The target is a DUF1905 domain-containing protein with the sequence: MSEIVRFAAPLLHWELGDFAGLGYVSITGEAEEAIRGHELMRRLELGKRRGFGSVKVNVSLGDSRWSTSVFPQKEGGWFLPVKKAIQRAEGLEEGDLLEIELELL

The starting nanobody, numbered sequentially along its chain, is: QLQLVESGGGLVQAGGSMRLSCAASGSIINDVMGWHRQAPGKQRELVAAIVYGFTRYDDSVKGRFTISRDNTKNTVYLQMNSLKVEDTAVYYCARESVEYPYEYYWGQGTQVTVSS

Co-folded model of the target and the binder:
């Protein structure tokens, strides 16, 4: 059974380096805990960790739908990439509050 | 066909250092890159990963290993310091596409042997 997680988070951009202007959101709170529980259950079911400890997701944001992964962060929480093409399609700018739905796979 | 080529493995004394390299056949800027290892009789386990500017390390190597990348050379590095006998394993470079998360790519592996 697929698990659905809904949350809102601001669009953040890398400020410096090779990644300047790349977009992401940080996922915390109840959404973070739901994703962590899902990852744990998948790991227990498979008997091993998938890849880099990521959780594969189908993302819905505005009119855009795409597949990607959320990645664990050092201090807790999850990192969701939001590519420039999505940002342009949805008219997003840094700081915009994004309403996101993830289908955890 | 995507390719990952590891290099830099070998024999090293405990307490020593070694640097592994992984050259990718294409751009890695939008990918998760990292290293796993598999010791004899054990399952393959994550060692370190880098995606954009974020890094992650297994607790057993934190503070001793450093992952880095050079996007102009499509290469990922693992600097391993203060090596221990328990770090002995085949180390595999891995690539997970951010855009196509079911696409995993593995290198052939390189042996790291730490002697006491």
């Amino acid at each position: 059974m697929s698990e659905i997680v809904r949350f809102a988070a601001p669009l953040l951009h890398w400020e410096l380096g090779d990644f300047a202007g790349l977009g992401y959101v940080s996922i915390t709170g109840e959404a973070e805990e739901a994703i962590r529980g899902h990852e744990l259950m998948r790991r227990l079911e498979l008997g091993k960790r998938r890849g880099f400890g990521s959780v594969k997701v189908n993302v819905s944001l505005g009119d855009s739908r795409w597949s990607t992964s959320v990645f664990p962060q050092k201090e807790g929480g999850w990192f969701l990439p939001v590519k420039k093409a999505i940002q342009r399609a949805e008219g997003l700018e840094e700081g915009d509050l994004l309403e996101i739905e993830l289908e955890l796979l | 066909q995507l390719q990952l080529v590891e290099s830099g493995g070998g024999l090293v004394q405990a307490g020593g250092s070694m640097r592994l390299s992984c050259a990718a056949s294409g751009s890695i800027i939008n990918d998760v890159m990292g290293w796993h290892r598999q010791a004899p009789g054990k399952q393959r386990e994550l060692v370190a990963a880098i995606v954009y500017g974020f890094t992650r390390y297994d607790d057993s190597v934190k503070g001793r290993f450093t992952i880095s990348r050079d996007n102009t050379k499509n290469t990922v590095y693992l600097q391993m310091n203060s090596l221990k006998v328990e770090d002995t394993a085949v180390y595999y470079c891995a690539r997970e596409s951010v855009e196509y998360p079911y696409e995993y790519y593995w290198g052939q592996g390189t042996q790291v042997t730490v002697s006491s």

All structures and effects on binding described here are computational predictions, not measurements.

The first design makes the edit I29L in CDR1 of the binder. The starting nanobody cannot be placed reliably on the target, so I29 has no assignable contacts. Computed binding is essentially unchanged, and the starting sequence remains the current lead. L29 is modelled against target F19, but exchanging one aliphatic side chain for its isomer appears to add little.

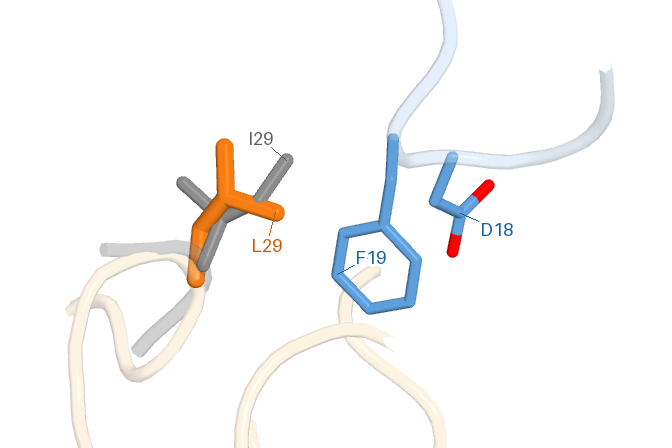
The I29L edit, with the old side chain in gray, the new one in orange and target D18 and F19 in blue. Only one of the repeated predictions is pictured each time, with dashes for its possible hydrogen bonds; the text follows the consensus of the predictions, so the two can differ.

E96L replaces an acidic CDR3 residue, whose partners are likewise undefined, with a hydrophobic one. This design ranks lower than the current lead. It has no dependable pose either, so contacts cannot show whether the lost charge or the new shape is responsible.

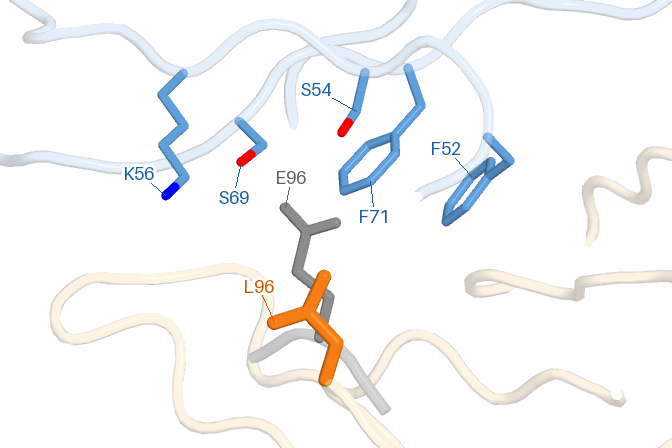
The E96L edit with target F52, S54, K56, S69 and F71.

The next design combines I29A and M33L in CDR1 with Y52L in CDR2, all at positions without established contacts. Together the edits are predicted to be damaging. The binder's placement stays uncertain, and the loss cannot be assigned to any one of them.

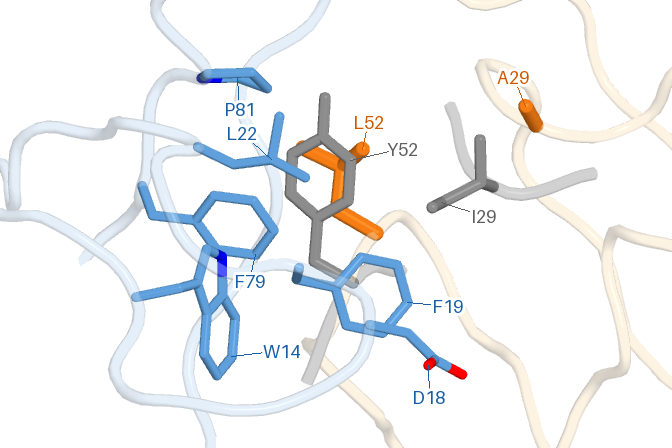
The Y52L and I29A edits with target W14, D18, F19, L22, F79 and P81.

Y52A, made alone, cuts the same CDR2 tyrosine, still without a known partner, down to a methyl group. Computed binding goes down, and no reliable pose emerges. Both designs that remove this ring have fared worse, which tentatively suggests a use for an aromatic side chain here.

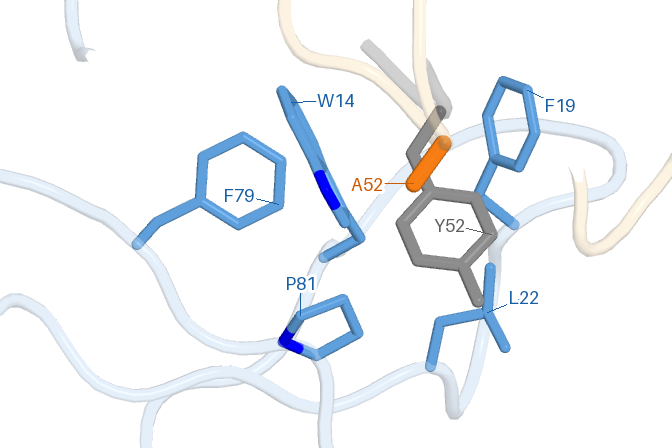
The Y52A edit with target W14, F19, L22, F79 and P81.

E96Y returns to the unplaced CDR3 glutamate and substitutes a large aromatic residue. The design ranks below the starting sequence and again lacks a settled position on the target. Leucine and tyrosine differ in shape but both remove a negative charge, so the carboxylate may be what matters.

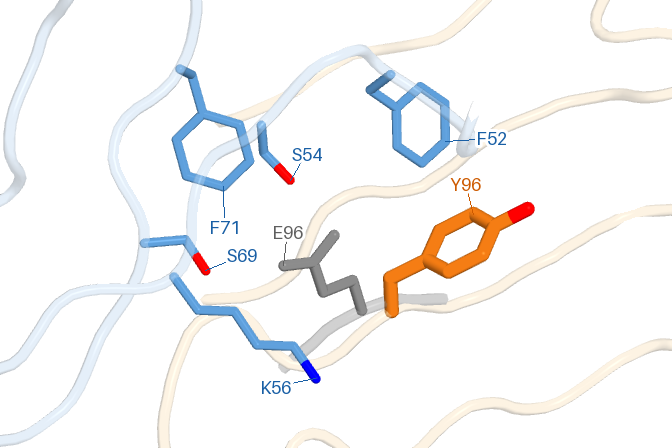
The E96Y edit with target F52, S54, K56, S69 and F71.

In CDR2, F54E exchanges a phenylalanine with no defined contacts for a glutamate. The modelled interface improves greatly, and this design becomes the current lead. The binder now adopts a credible pose, with E54 lying against target F79. A carboxylate is not an obvious partner for a phenyl ring, so the gain may come from removing a bulky, rigid side chain that hindered docking. Without a reliable earlier pose, this remains conjecture.

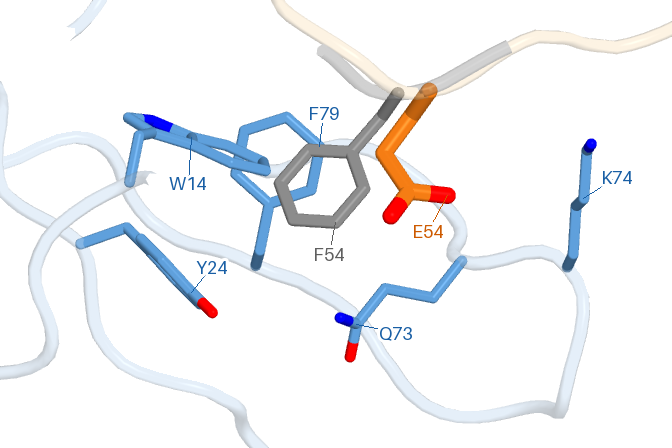
The F54E edit with target W14, Y24, Q73, K74 and F79.

On this background, V32E alters a CDR1 valine that rests against target F52 and F71. Computed binding goes up, and the edit is carried forward. E32 gives up target F71, but stays against target F52 and forms a hydrogen bond to its backbone. The pose also shifts. Binder V51 and E54 gain contact with target F52 while binder H36 loses it, binder L46 moves from target F52 to G51, and binder R56 leaves target P72. Glutamate can accept a hydrogen bond where valine cannot, which plausibly anchors this target loop, although the wider rearrangement may also contribute.

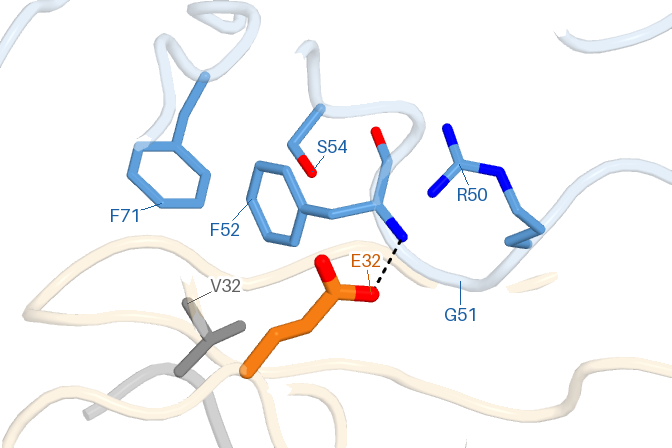
The V32E edit with target R50, G51, F52, S54 and F71.

E54L revisits the CDR2 glutamate, which now touches target F52 and F79. The edit is predicted to be advantageous, giving a current lead that carries E32 and L54. The leucine keeps both contacts and adds target W14 and F71. These aromatic surroundings probably suit a nonpolar side chain better than a charge, which is costly to withdraw from water. Since the original phenylalanine was also nonpolar, size or shape seems to count too, though it was assessed only before V32E.

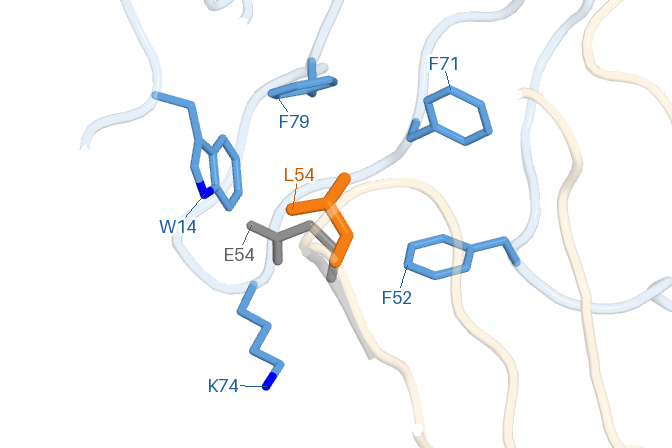
The E54L edit with target W14, F52, F71, K74 and F79.

S97D places an acid in CDR3, at a serine whose backbone forms a hydrogen bond with target K56. The modelled interface deteriorates. D97 retains the backbone bond but forms no salt bridge with the lysine. The added charge thus finds no evident partner, although the unchanged contacts do not explain the loss.

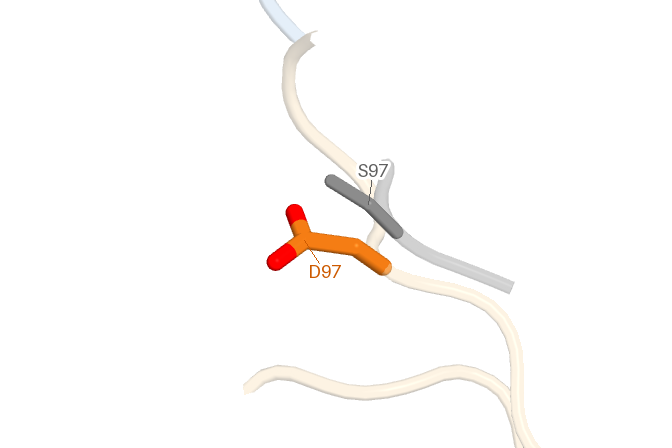
The S97D edit, with no target residue near enough to be drawn.

Further along CDR3, Y100R replaces a tyrosine that lies against target K56 and L105. This design ranks lower than the current lead. The arginine only grazes K56 and no longer reaches L105. Lost packing is a plausible cause in this background, perhaps compounded by bringing a positive charge near a lysine.

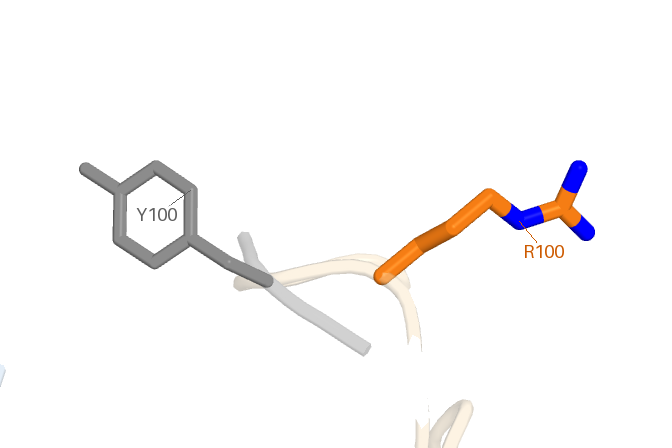
The Y100R edit, with the old binder superimposed on the new pose and no target residue close enough to show.

I29L, S97D and E103A are then made together. In the current lead, I29 touches target F19, the S97 backbone bonds to target K56, and E103 in CDR3 has no persistent contact with the target. Computed binding falls sharply. L29 and D97 preserve the earlier contacts, A103 remains unengaged, and the backbone of binder V98 even gains a hydrogen bond to target K56. S97D was unfavorable alone and may contribute, but the contacts do not account for so large a drop.

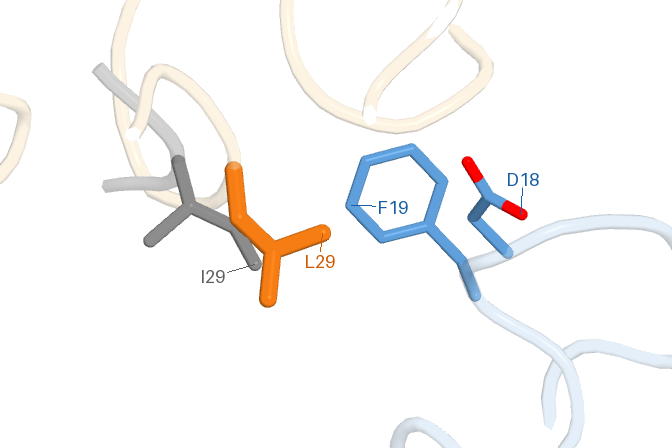
The I29L edit of this combination, with target D18 and F19.

Made by itself, E103A removes the glutamate that has no stable partner on the target. The edit is predicted to be damaging, though less so than the preceding combination. A103 makes no lasting contact, and the bond from the binder's V98 backbone to target K56 appears again. The glutamate may act indirectly, by shaping CDR3 or by complementing the positive charge of this part of the target.

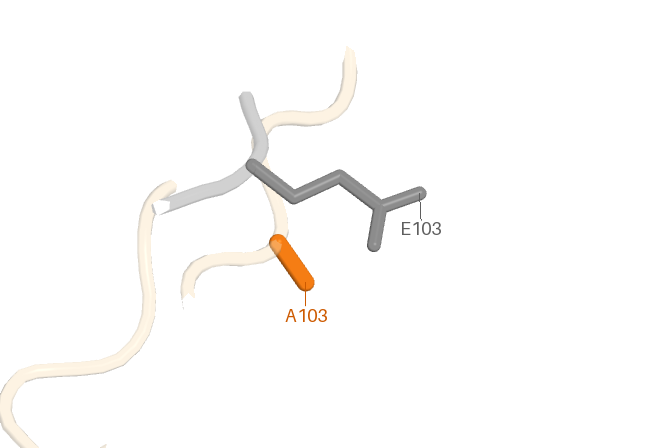
The E103A edit, with the old binder overlaid on the new pose and no target residue within drawing range.

I29L is next applied alone to the current lead, in which the isoleucine sits against target F19. It is predicted to be tolerated, with no clear gain, and is not retained. Leucine meets the same ring, suggesting that either aliphatic shape can serve.

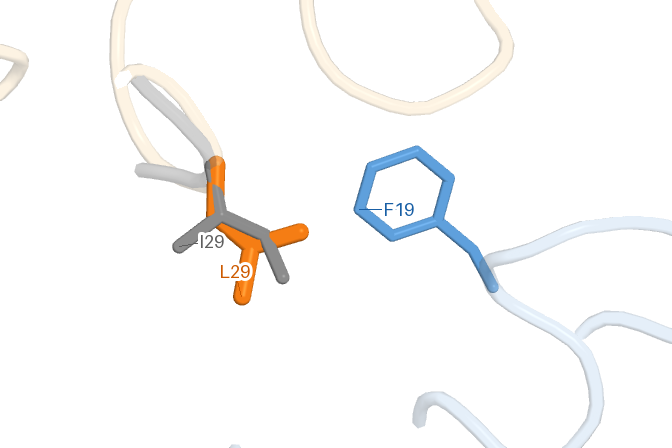
The I29L edit beside target F19.

Y52F removes the hydroxyl from the CDR2 tyrosine, which nestles among target F19, L22, F71 and P81. The design ranks about level with the current lead, which stays in place. Phenylalanine keeps all of these contacts, so the ring appears to do the packing with little help from the hydroxyl. This agrees with the earlier loss on truncation to alanine.

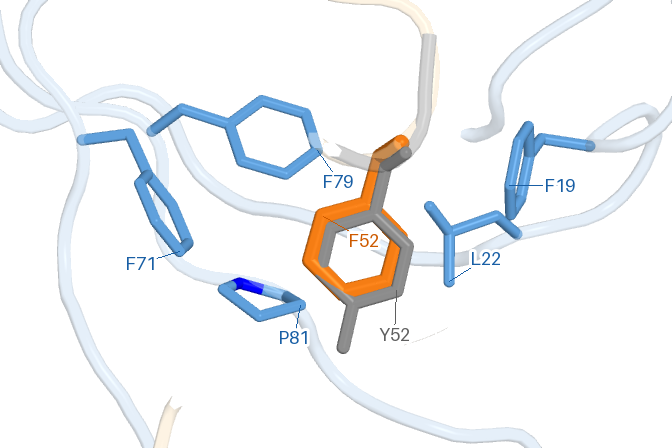
The Y52F edit with target F19, L22, F71, F79 and P81.

Another design joins I29L, S97D and Y100R. Beforehand, I29 contacts target F19, S97 bonds through its backbone to target K56, and Y100 leans on target K56 and L105. The modelled interface improves, and all three edits pass into the current lead. L29 and D97 keep their predecessors' contacts, while the tyrosine's packing gives way to a hydrogen bond from the R100 backbone to target K56. The backbone of binder V98 bonds to that lysine as well.

Individually, one of these edits was neutral and two were unfavorable, so their effects are not additive and none can take the credit. Together they may let CDR3 settle more closely around the lysine's amino group. The V98 bond is not a sufficient explanation, since it also appeared in both lower-ranking designs containing E103A.

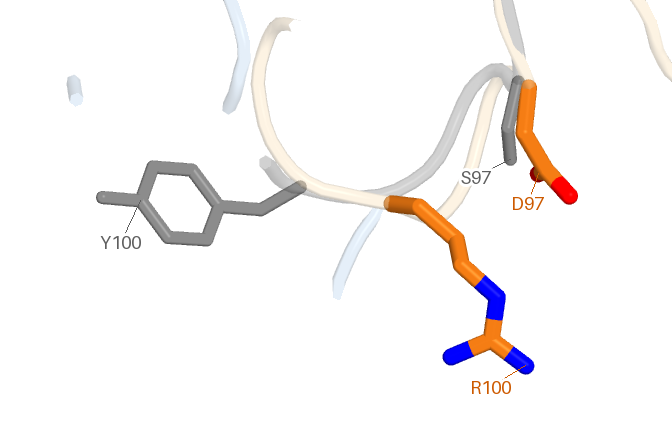
The Y100R and S97D edits, with the old binder superimposed on the new pose and no target residue near enough to appear.

Y52F, E96I and Y102Q are introduced together into this lead. Binder Y52 is surrounded by target F19, L22, F71, F79 and P81, while binder E96 forms salt bridges with target R50 and K56. Y102, in CDR3, fits against target R42, R50, V55, K56 and L105 and makes hydrogen bonds to the backbone of the last two. The combination is predicted to be severely damaging. I96 has no stable target contact, Q102 touches only target K56, binder F52 loses target F71, and the bond between binder V98 and target K56 disappears. Because Y52F was tolerated in the previous lead, the lost salt bridges and Y102 contacts are the likelier causes, but their shares cannot be separated.

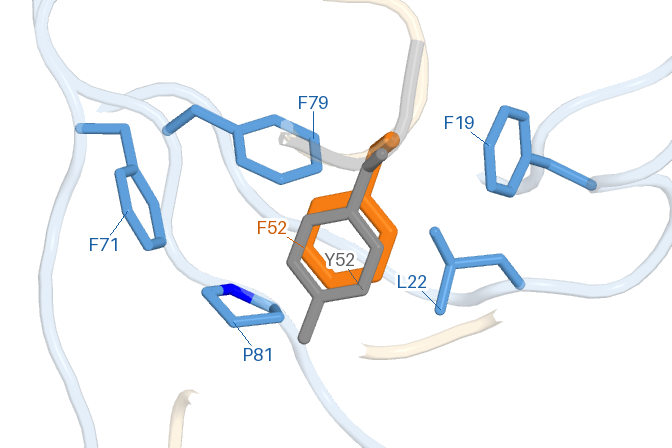
The Y52F edit of this combination, with target F19, L22, F71, F79 and P81.

R56S shortens a CDR2 arginine that lies against target R49 and F52 and bonds to the backbone of the latter, with its positive charge close to that of R49. Computed binding drops steeply, and the current lead is kept. Serine retains only the packing against target F52. The hydrogen bond and the long side chain's contact surface apparently outweigh any repulsion, consistent with the ability of arginines to stack despite their like charges.

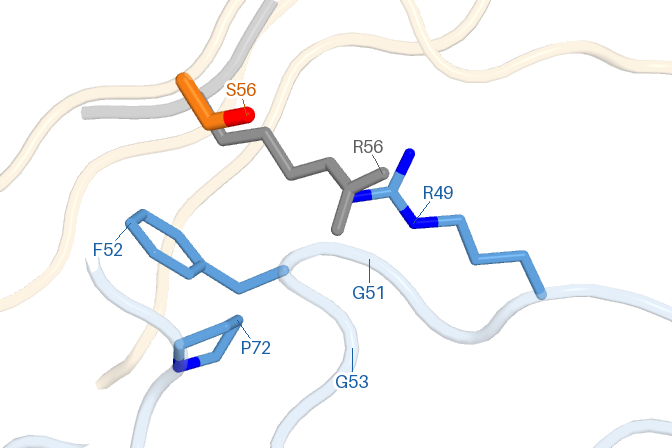
The R56S edit with target R49, G51, F52, G53 and P72.

The best design overall carries I29L, V32E, F54L, S97D and Y100R. It ranks far above the starting nanobody and has a confidently predicted interface. Its sequence is: QLQLVESGGGLVQAGGSMRLSCAASGSILNDEMGWHRQAPGKQRELVAAIVYGLTRYDDSVKGRFTISRDNTKNTVYLQMNSLKVEDTAVYYCAREDVERPYEYYWGQGTQVTVSS

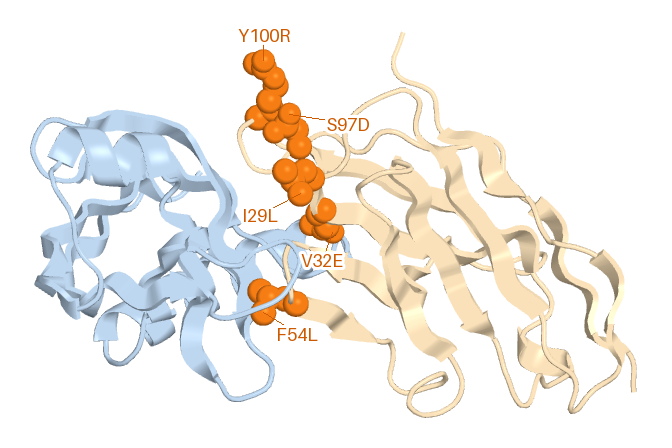
The whole final complex, with the target in pale blue, the binder in pale orange and the side chains that differ from the start as orange spheres.

Taken together, the predictions favor a binder that meets three neighboring features of this target. The first is a largely aromatic surface formed by target W14, F19, L22, F71, F79 and P81. It is best matched by an aromatic ring at binder position 52, a medium-sized aliphatic residue such as leucine at 54, and either leucine or isoleucine at 29. The second is the loop around target F52, where binder A49, V51 and L54 provide packing, and the long polar side chains of binder E32 and R56 reach the target backbone. The third is the basic region around target R50 and K56. Here the models favor an acid at binder position 96, a tyrosine at 102, and a CDR3 backbone that bonds to the lysine through positions 97, 98 and 100. Binder E99 adds a salt bridge to target K83, although its contribution is untested.

The predictions disfavor stripping the ring from binder position 52, shortening R56 to serine, making position 96 hydrophobic, or replacing E103 with alanine despite its lack of steady contacts. Phenylalanine at 54 is also disfavored, at least in the starting background. D97 and R100 are favored only when introduced together, alongside L29, so these CDR3 edits are best carried as a set.